# Shaping a minibinder against a winged helix-turn-helix protein

The starting design is an 84-residue minibinder that lays its second and third helices against a winged helix-turn-helix domain-containing protein from Halobacteria. All structures and binding changes here are computed, with none measured in the laboratory.

Target: MASKQENEAGTNEEINWNVISYVISSHYRLAVLERLSEGPATPTRIASDTEQHVAHISRALQRLRERDQVDLLVPEDRTKGRVYGLTDEGERSWKIIDEEELL

Starting design: SAMDEDVEKFVEVLEERLGSVDQTQRDLVRQYFLRYRRGSIKSKEEMLAAMRSMLIYVAPEGPREVLKGLTPEEFAELPERHIS

Structure prediction before any mutation:
């Protein structure tokens, strides 16, 4: 069996494997999603809780936000206390990662 | 949904105490209820304590002072006050 791409693209309830692969290919992006699955947090708090440098966490947050996985929960012009949380899409991605044990 | 209903009931209690609830506060309440429902936060007490801290952290001055005037225990009892 040589076929490896029989996905049902365009069918309902399609799992977005491109996003899943994007998240799990970086331990920073994965750490962000995992930490935010426990509740909202600032970049500084995520960095502390995951024992990662805040610069890496901030970059991961920006990349995940571009892919609609996380979002800023306070007004955009707020410079202190920028709290992030999972979007509905981020919730779906994390649920798949956690339930499929892709960690 | 049942989770959305629980969130709206809690937001109504907050509105009675704070005078108003903005979108940030509503989003935070929803986030914490969801994490508790999914088991990412193990106990309701822990969820409410974390929620209180975050609401104080993001709140404007007026609502912040009201929230700070509630002990963690008083905040945790808000939903029980309006059960009946």
């Amino acid at each position: 069996m040589a076929s490896k791409q029989e996905n049902e693209a365009g069918t309902n309830e399609e799992i977005n494997w491109n996003v899943i692969s994007y998240v799990i290919s970086s331990h920073y992006r994965l750490a962000v999603l995992e930490r935010l699955s426990e509740g909202p947090a600032t970049p500084t708090r995520i960095a502390s809780d995951t024992e990662q440098h805040v610069a890496h966490i901030s970059r991961a947050l920006q990349r995940l936000r571009e892919r609609d996985q996380v979002d800023l929960l306070v007004p955009e012009d707020r410079t202190k206390g920028r709290v992030y949380g999972l979007t509905d899409e981020g919730e779906r991605s994390w649920k798949i990662i956690d339930e499929e044990e892709l960690l | 949904s049942a989770m959305d209903e629980d969130v709206e009931k809690f937001v109504e209690v907050l509105e009675e105490r704070l005078g108003s609830v903005d979108q940030t506060q509503r989003d935070l309440v929803r986030q914490y209820f969801l994490r508790y429902r999914r088991g990412s936060i193990k106990s309701k007490e822990e969820m409410l304590a974390a929620m209180r801290s975050m609401l104080i952290y993001v709140a404007p001055e007026g609502p912040r002072e009201v929230l700070k005037g509630l002990t963690p225990e008083e905040f945790a009892e808000l939903p029980e006050r309006h059960i009946s």

On binder helix 2, L28, Q31 and Y32 gather around target P40, while R35 and R38 form salt bridges with target E91. On binder helix 3, M54 and Y57 rest against target V83. Each candidate makes substitutions in the template, the best design so far, and is compared with it.

## Outside the contact surface

What is the impact of R37E, on binder helix 2? Predicted binding strength decreases. R37 has no lasting contact with the target, and the glutamate version cannot be placed reliably. Reversing the charge near an acidic target surface may be unfavorable.

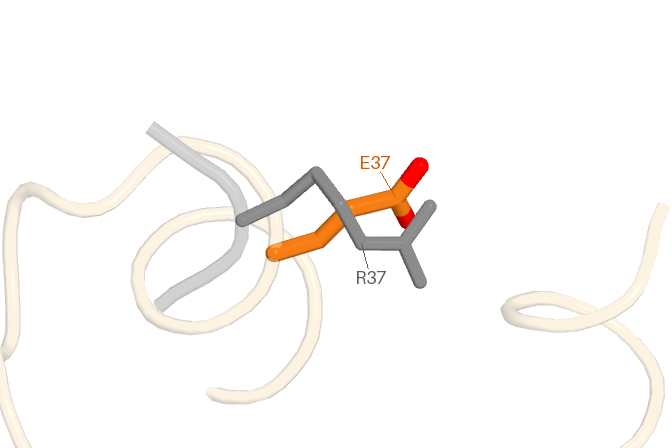
R37E, with the old side chain gray and the new one orange; target residues, blue in these close-ups, are too distant to appear here. Throughout, dashed lines are the polar contacts of just the one model drawn; the discussion ignores those that don't recur across predictions.

Does V11I, on binder helix 1, give a tighter complex than the template? No, binding is modelled as weaker. Neither valine nor the larger isoleucine holds on to the target, so the contacts offer no explanation.

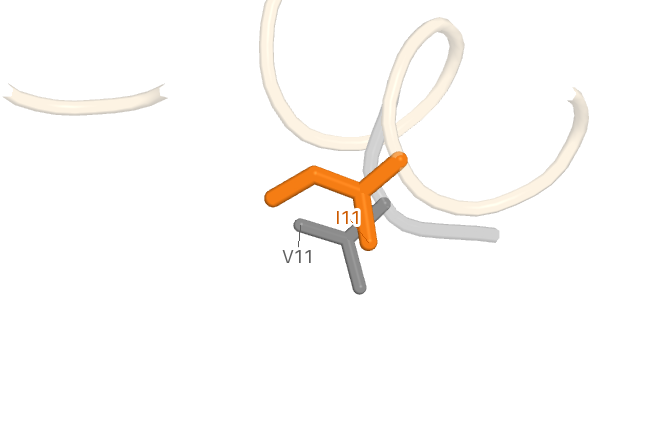
V11I, with no target residue near enough to draw.

What's T71S, in a binder loop, likely to do to binding? It is expected to diminish it greatly. T71 makes no regular target contact, yet removing its methyl group leaves the binding arrangement uncertain. The interface does not reveal why.

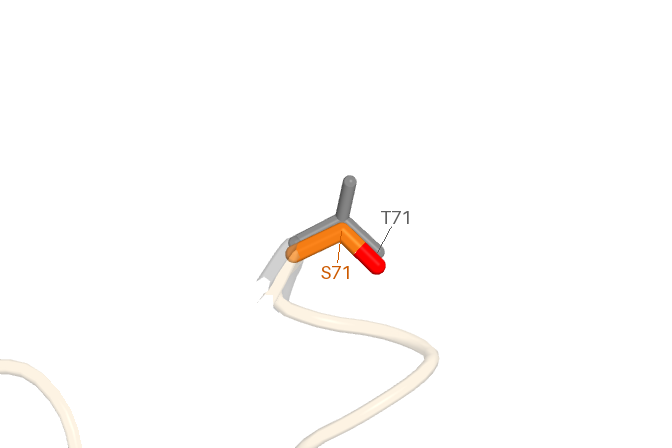
T71S overlaid on the earlier design's pose, with no target residue in range.

## Along helix 2

Does L28M/R35D leave binding unchanged? No, predicted binding goes down sharply. In the template, L28 lies against target P40, while R35 hydrogen-bonds to the backbone of target S37 and pairs with target E91. The candidate has no dependable placement. Aspartate could repel E91, but the flexible methionine may share responsibility.

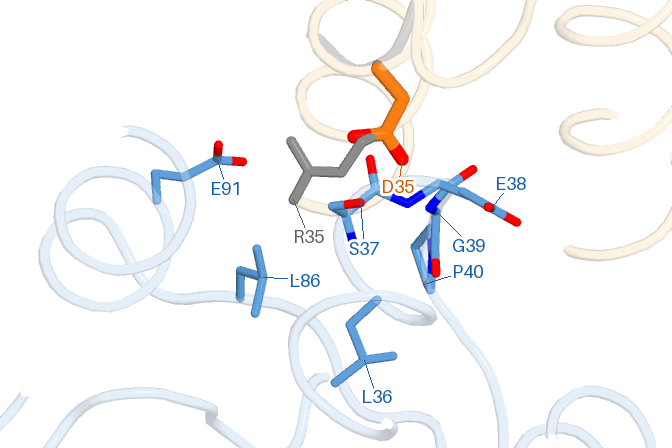
R35D overlaid on the earlier design's pose, near target S37, E38, G39 and E91.

How does R30N/I41Y affect binding strength? The computed strength falls. R30 on binder helix 2 only grazes target D88, and I41 in the following loop just reaches target E38. With a charge removed and a bulky ring added, the model settles on no clear arrangement, and the two effects cannot be separated.

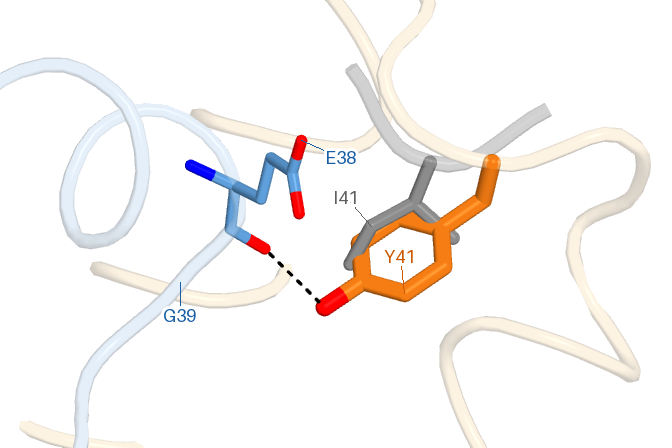
I41Y beside target E38 and G39.

Does the E15R/L28I candidate bind more tightly than the template? Yes, it is predicted to bind much more tightly. Position 15, on binder helix 1, stays clear of the target as either residue. I28 keeps leucine's contact with target P40, and binder T24 gains packing against target L73. The branched isoleucine may fit better, or the added positive charge may suit the acidic target; neither is tested alone. Both substitutions enter the template.

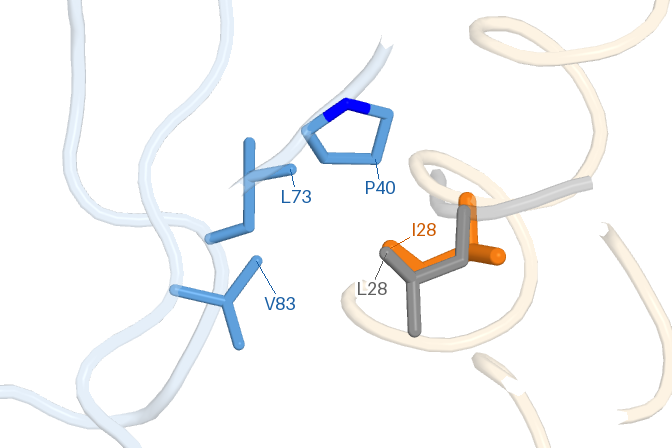
L28I among target P40, L73 and V83.

What's D27Y/V58Q likely to do? It should greatly diminish binding, according to the model. D27 on binder helix 2 leans on target L73. V58 on helix 3 touches target V83 and hydrogen-bonds through its backbone to target R78. No convincing complex emerges, and either the large tyrosine or the polar glutamine could disturb this packing.

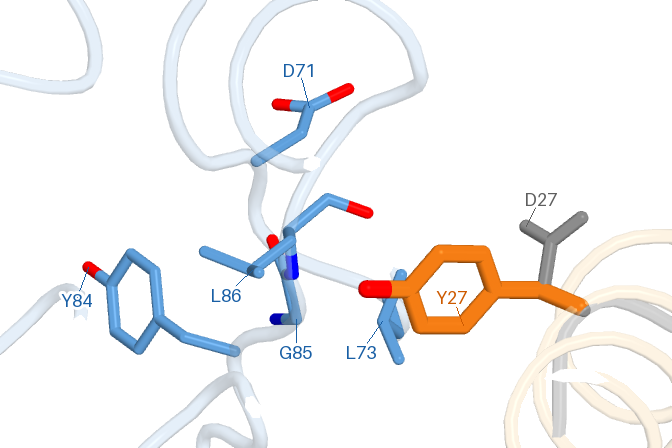
D27Y overlaid on the earlier design's pose, near target D71, L73 and Y84 through L86.

Is binding unchanged by D27N/Y32F? No, the prediction drops steeply. These binder positions contact target L73 and P40, respectively. The substitutions remove just a charge and a hydroxyl, but the resulting pose is unreliable, and neither can be singled out.

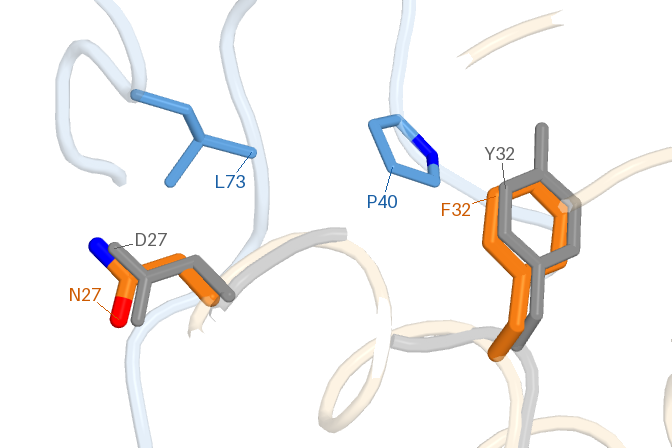
Y32F and D27N with target P40 and L73.

What effect does I28W have on the binder? Modelled binding strength decreases greatly. Isoleucine sits against target P40, whereas the tryptophan candidate finds no well-defined fit. A site that accepts leucine and isoleucine probably lacks room for a double ring.

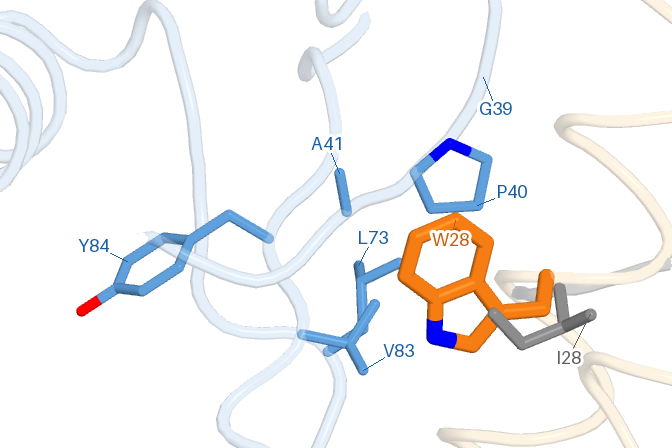
I28W overlaid on the earlier design's pose, among target P40, A41, L73 and V83.

Does Y32L tighten the binder's hold? No, binding is expected to be far weaker. The tyrosine rests on target P40, and with leucine the binder's position becomes doubtful. Aromatic rings pack well against proline, so leucine may be a poor replacement despite being hydrophobic.

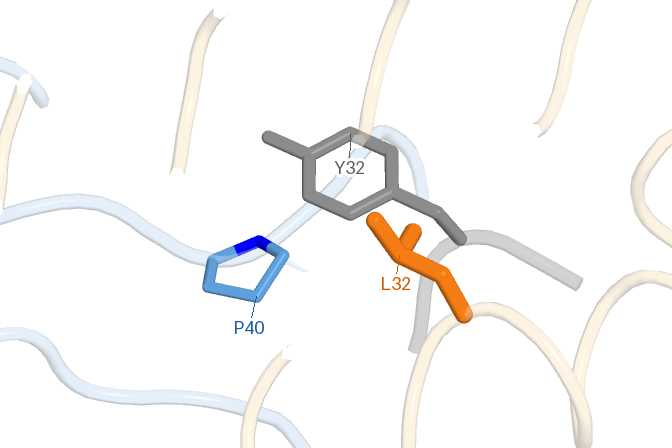
Y32L next to target P40.

## Helix 3 and the end of helix 2

What's likely to follow from M54R, on binder helix 3? A large predicted loss of binding. Methionine spans target P40 and V83, and the arginine candidate cannot be positioned with confidence. Burying a charge against these nonpolar side chains is probably costly.

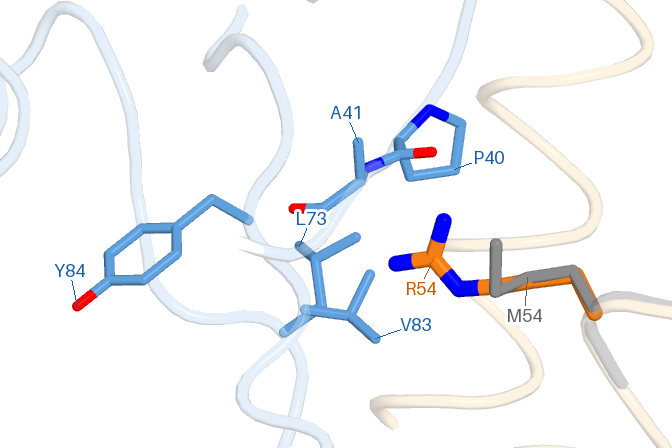
M54R overlaid on the earlier design's pose, near target P40, L73 and V83.

Does R35T, on binder helix 2, leave binding unchanged? Yes, the computed result is about the same. Threonine still touches target E38 but gives up the salt bridge to target E91 and the contacts with target S37 and G39. Binder R38 takes over the backbone hydrogen bond to S37, and binder Q31 gains contact with target G85, which may compensate. The template keeps R35.

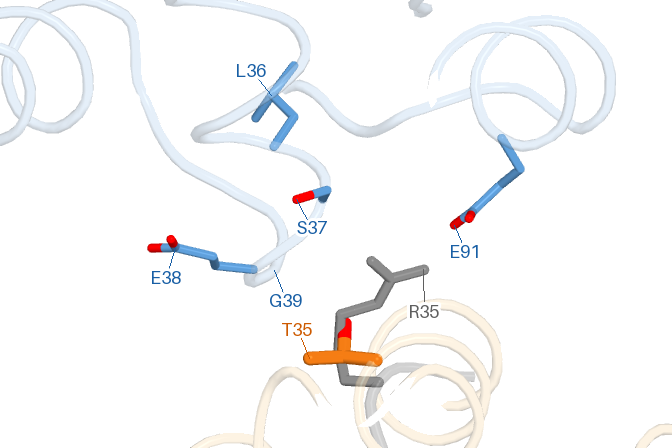
R35T facing target L36 through G39 and E91.

What is the impact of R35K at the same position? Predicted binding strength increases. Lysine preserves the salt bridge to target E91 and the packing along target S37, E38 and G39, while its hydrogen bond goes to the backbone of target L36 instead of S37. Binder Q31 also gains contact with target L73. Since threonine does about as well as arginine, the gain probably reflects lysine's particular fit more than charge alone. K35 joins the template.

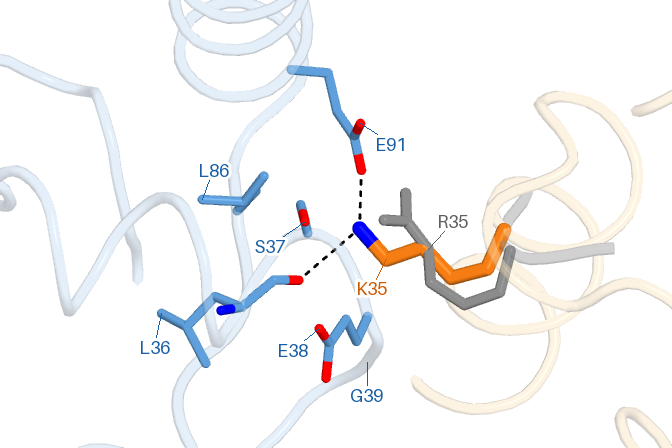
R35K with target L36 through G39, L86 and E91.

## The connecting loop and its flanking helices

Does I41V, in the binder loop, give tighter binding than the template? No, the model predicts weaker binding. Valine brushes target E38 just as isoleucine does, but neighboring binder S40 loses its hydrogen bond to the backbone of target S37. The larger isoleucine may help hold the loop in place.

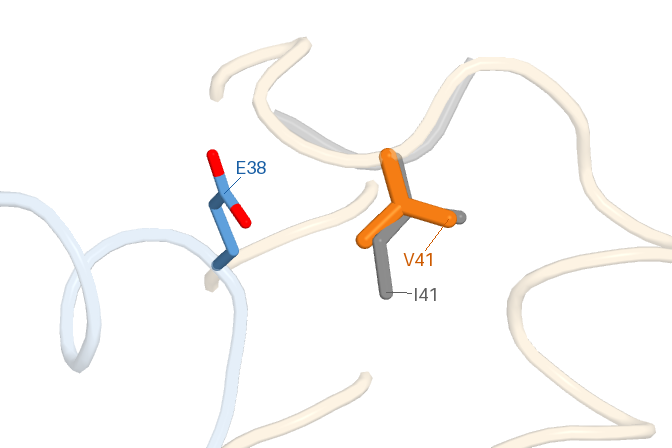
I41V beside target E38.

And what's I41Q likely to do? It is also expected to diminish binding. Glutamine loses the light touch on target E38, and binder S40 again loses its bond to target S37. Seeing this with both a smaller and a polar residue suggests that isoleucine supports the loop's shape.

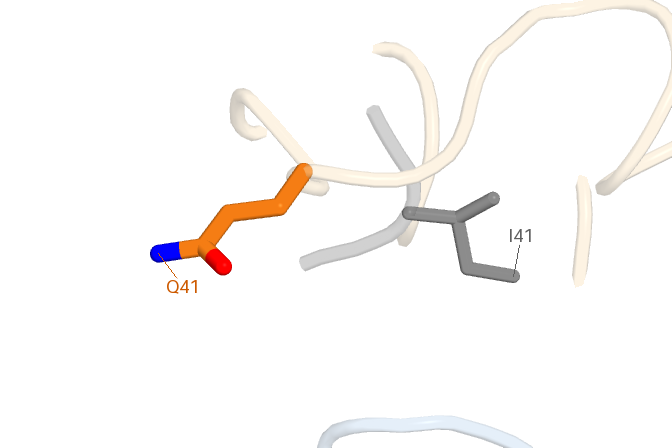
I41Q with the old binder overlaid on the new pose and no target residue close enough to show.

Does binding stay level with R38L/Y57G? No, modelled binding falls a long way. On binder helix 2, leucine keeps the contact that R38 makes with target E91, though without the charge. On helix 3, glycine gives up all of tyrosine's packing against target T42, G81 and V83. That loss is the more obvious suspect, but the pair does not isolate it.

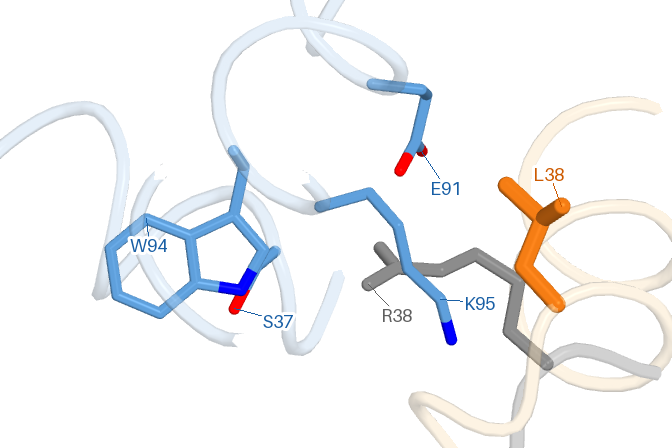
R38L near target S37, E91, W94 and K95.

How does I41L/M54F change binding strength? It decreases greatly in the prediction. Binder I41 skims target E38 and binder M54 fits against target P40 and V83, while the candidate yields no trustworthy pose. Leucine might alter the loop, or rigid phenylalanine might fit poorly where methionine can bend.

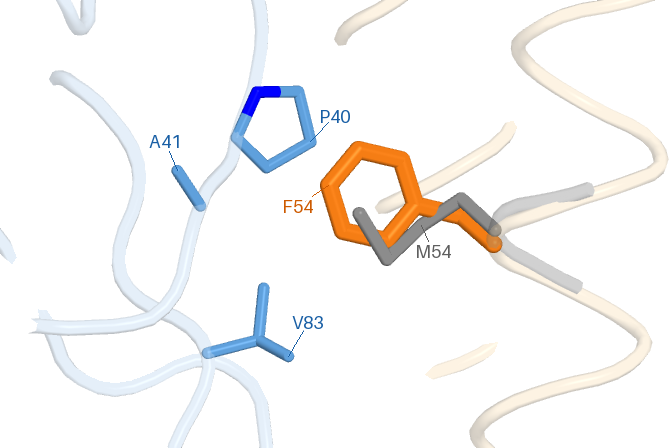
M54F overlaid on the earlier design's pose, near target P40, A41 and V83.

Does Y32I/L34V, on binder helix 2, bind more tightly than the template? No, computed binding is far weaker. Packing against target P40 at position 32 and target E91 at position 34 dwindles to glancing contact, and binder S40 loses its bond to target S37. Both new side chains are shorter and may fall short of their partners, which fits the earlier Y32L result without settling each one's share.

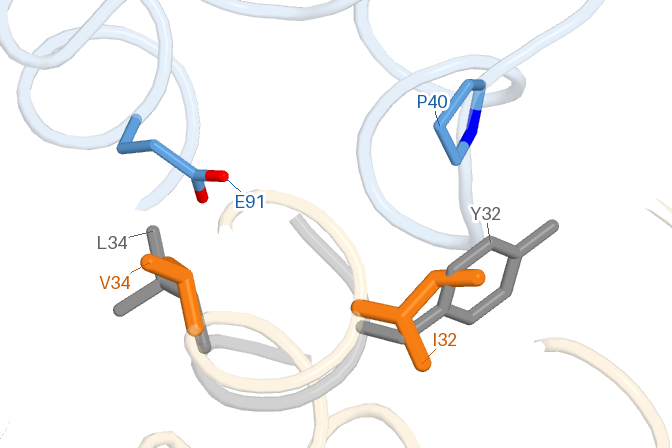
Y32I and L34V with target P40 and E91.

## What this target wants

The best design overall is E15R/L28I/R35K. It has a confidently modelled interface and is predicted to bind far better than the starting design.

Final design: SAMDEDVEKFVEVLRERLGSVDQTQRDIVRQYFLKYRRGSIKSKEEMLAAMRSMLIYVAPEGPREVLKGLTPEEFAELPERHIS

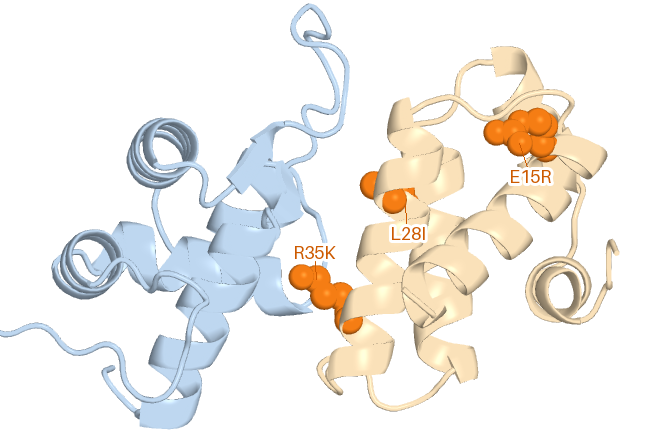
The whole final complex, with the target pale blue, the binder pale orange and the side chains that differ from the start as orange spheres.

The predictions favor close packing around target P40 and V83: a medium-sized aliphatic residue at binder position 28, tyrosine at 32 and methionine at 54, with binder Y57 covering target T42, G81 and V83. Binder T24, Q31, S40 and V58 add hydrogen bonds to target L73, L86, S37 and R78, respectively.

On the acidic side, the models prefer lysine at binder position 35, reaching both target E91 and the backbone of target L36, although that salt bridge appears dispensable. Binder L34 and R38 also lie against E91, binder R30 pairs with target D88, and isoleucine at 41 seems to support the loop.

The predictions argue against tryptophan at binder position 28, an aliphatic residue at 32, arginine at 54, glutamate at 37, and valine or glutamine at 41. They also favor keeping binder V11 and T71, where even conservative substitutions away from the target lower the expected binding.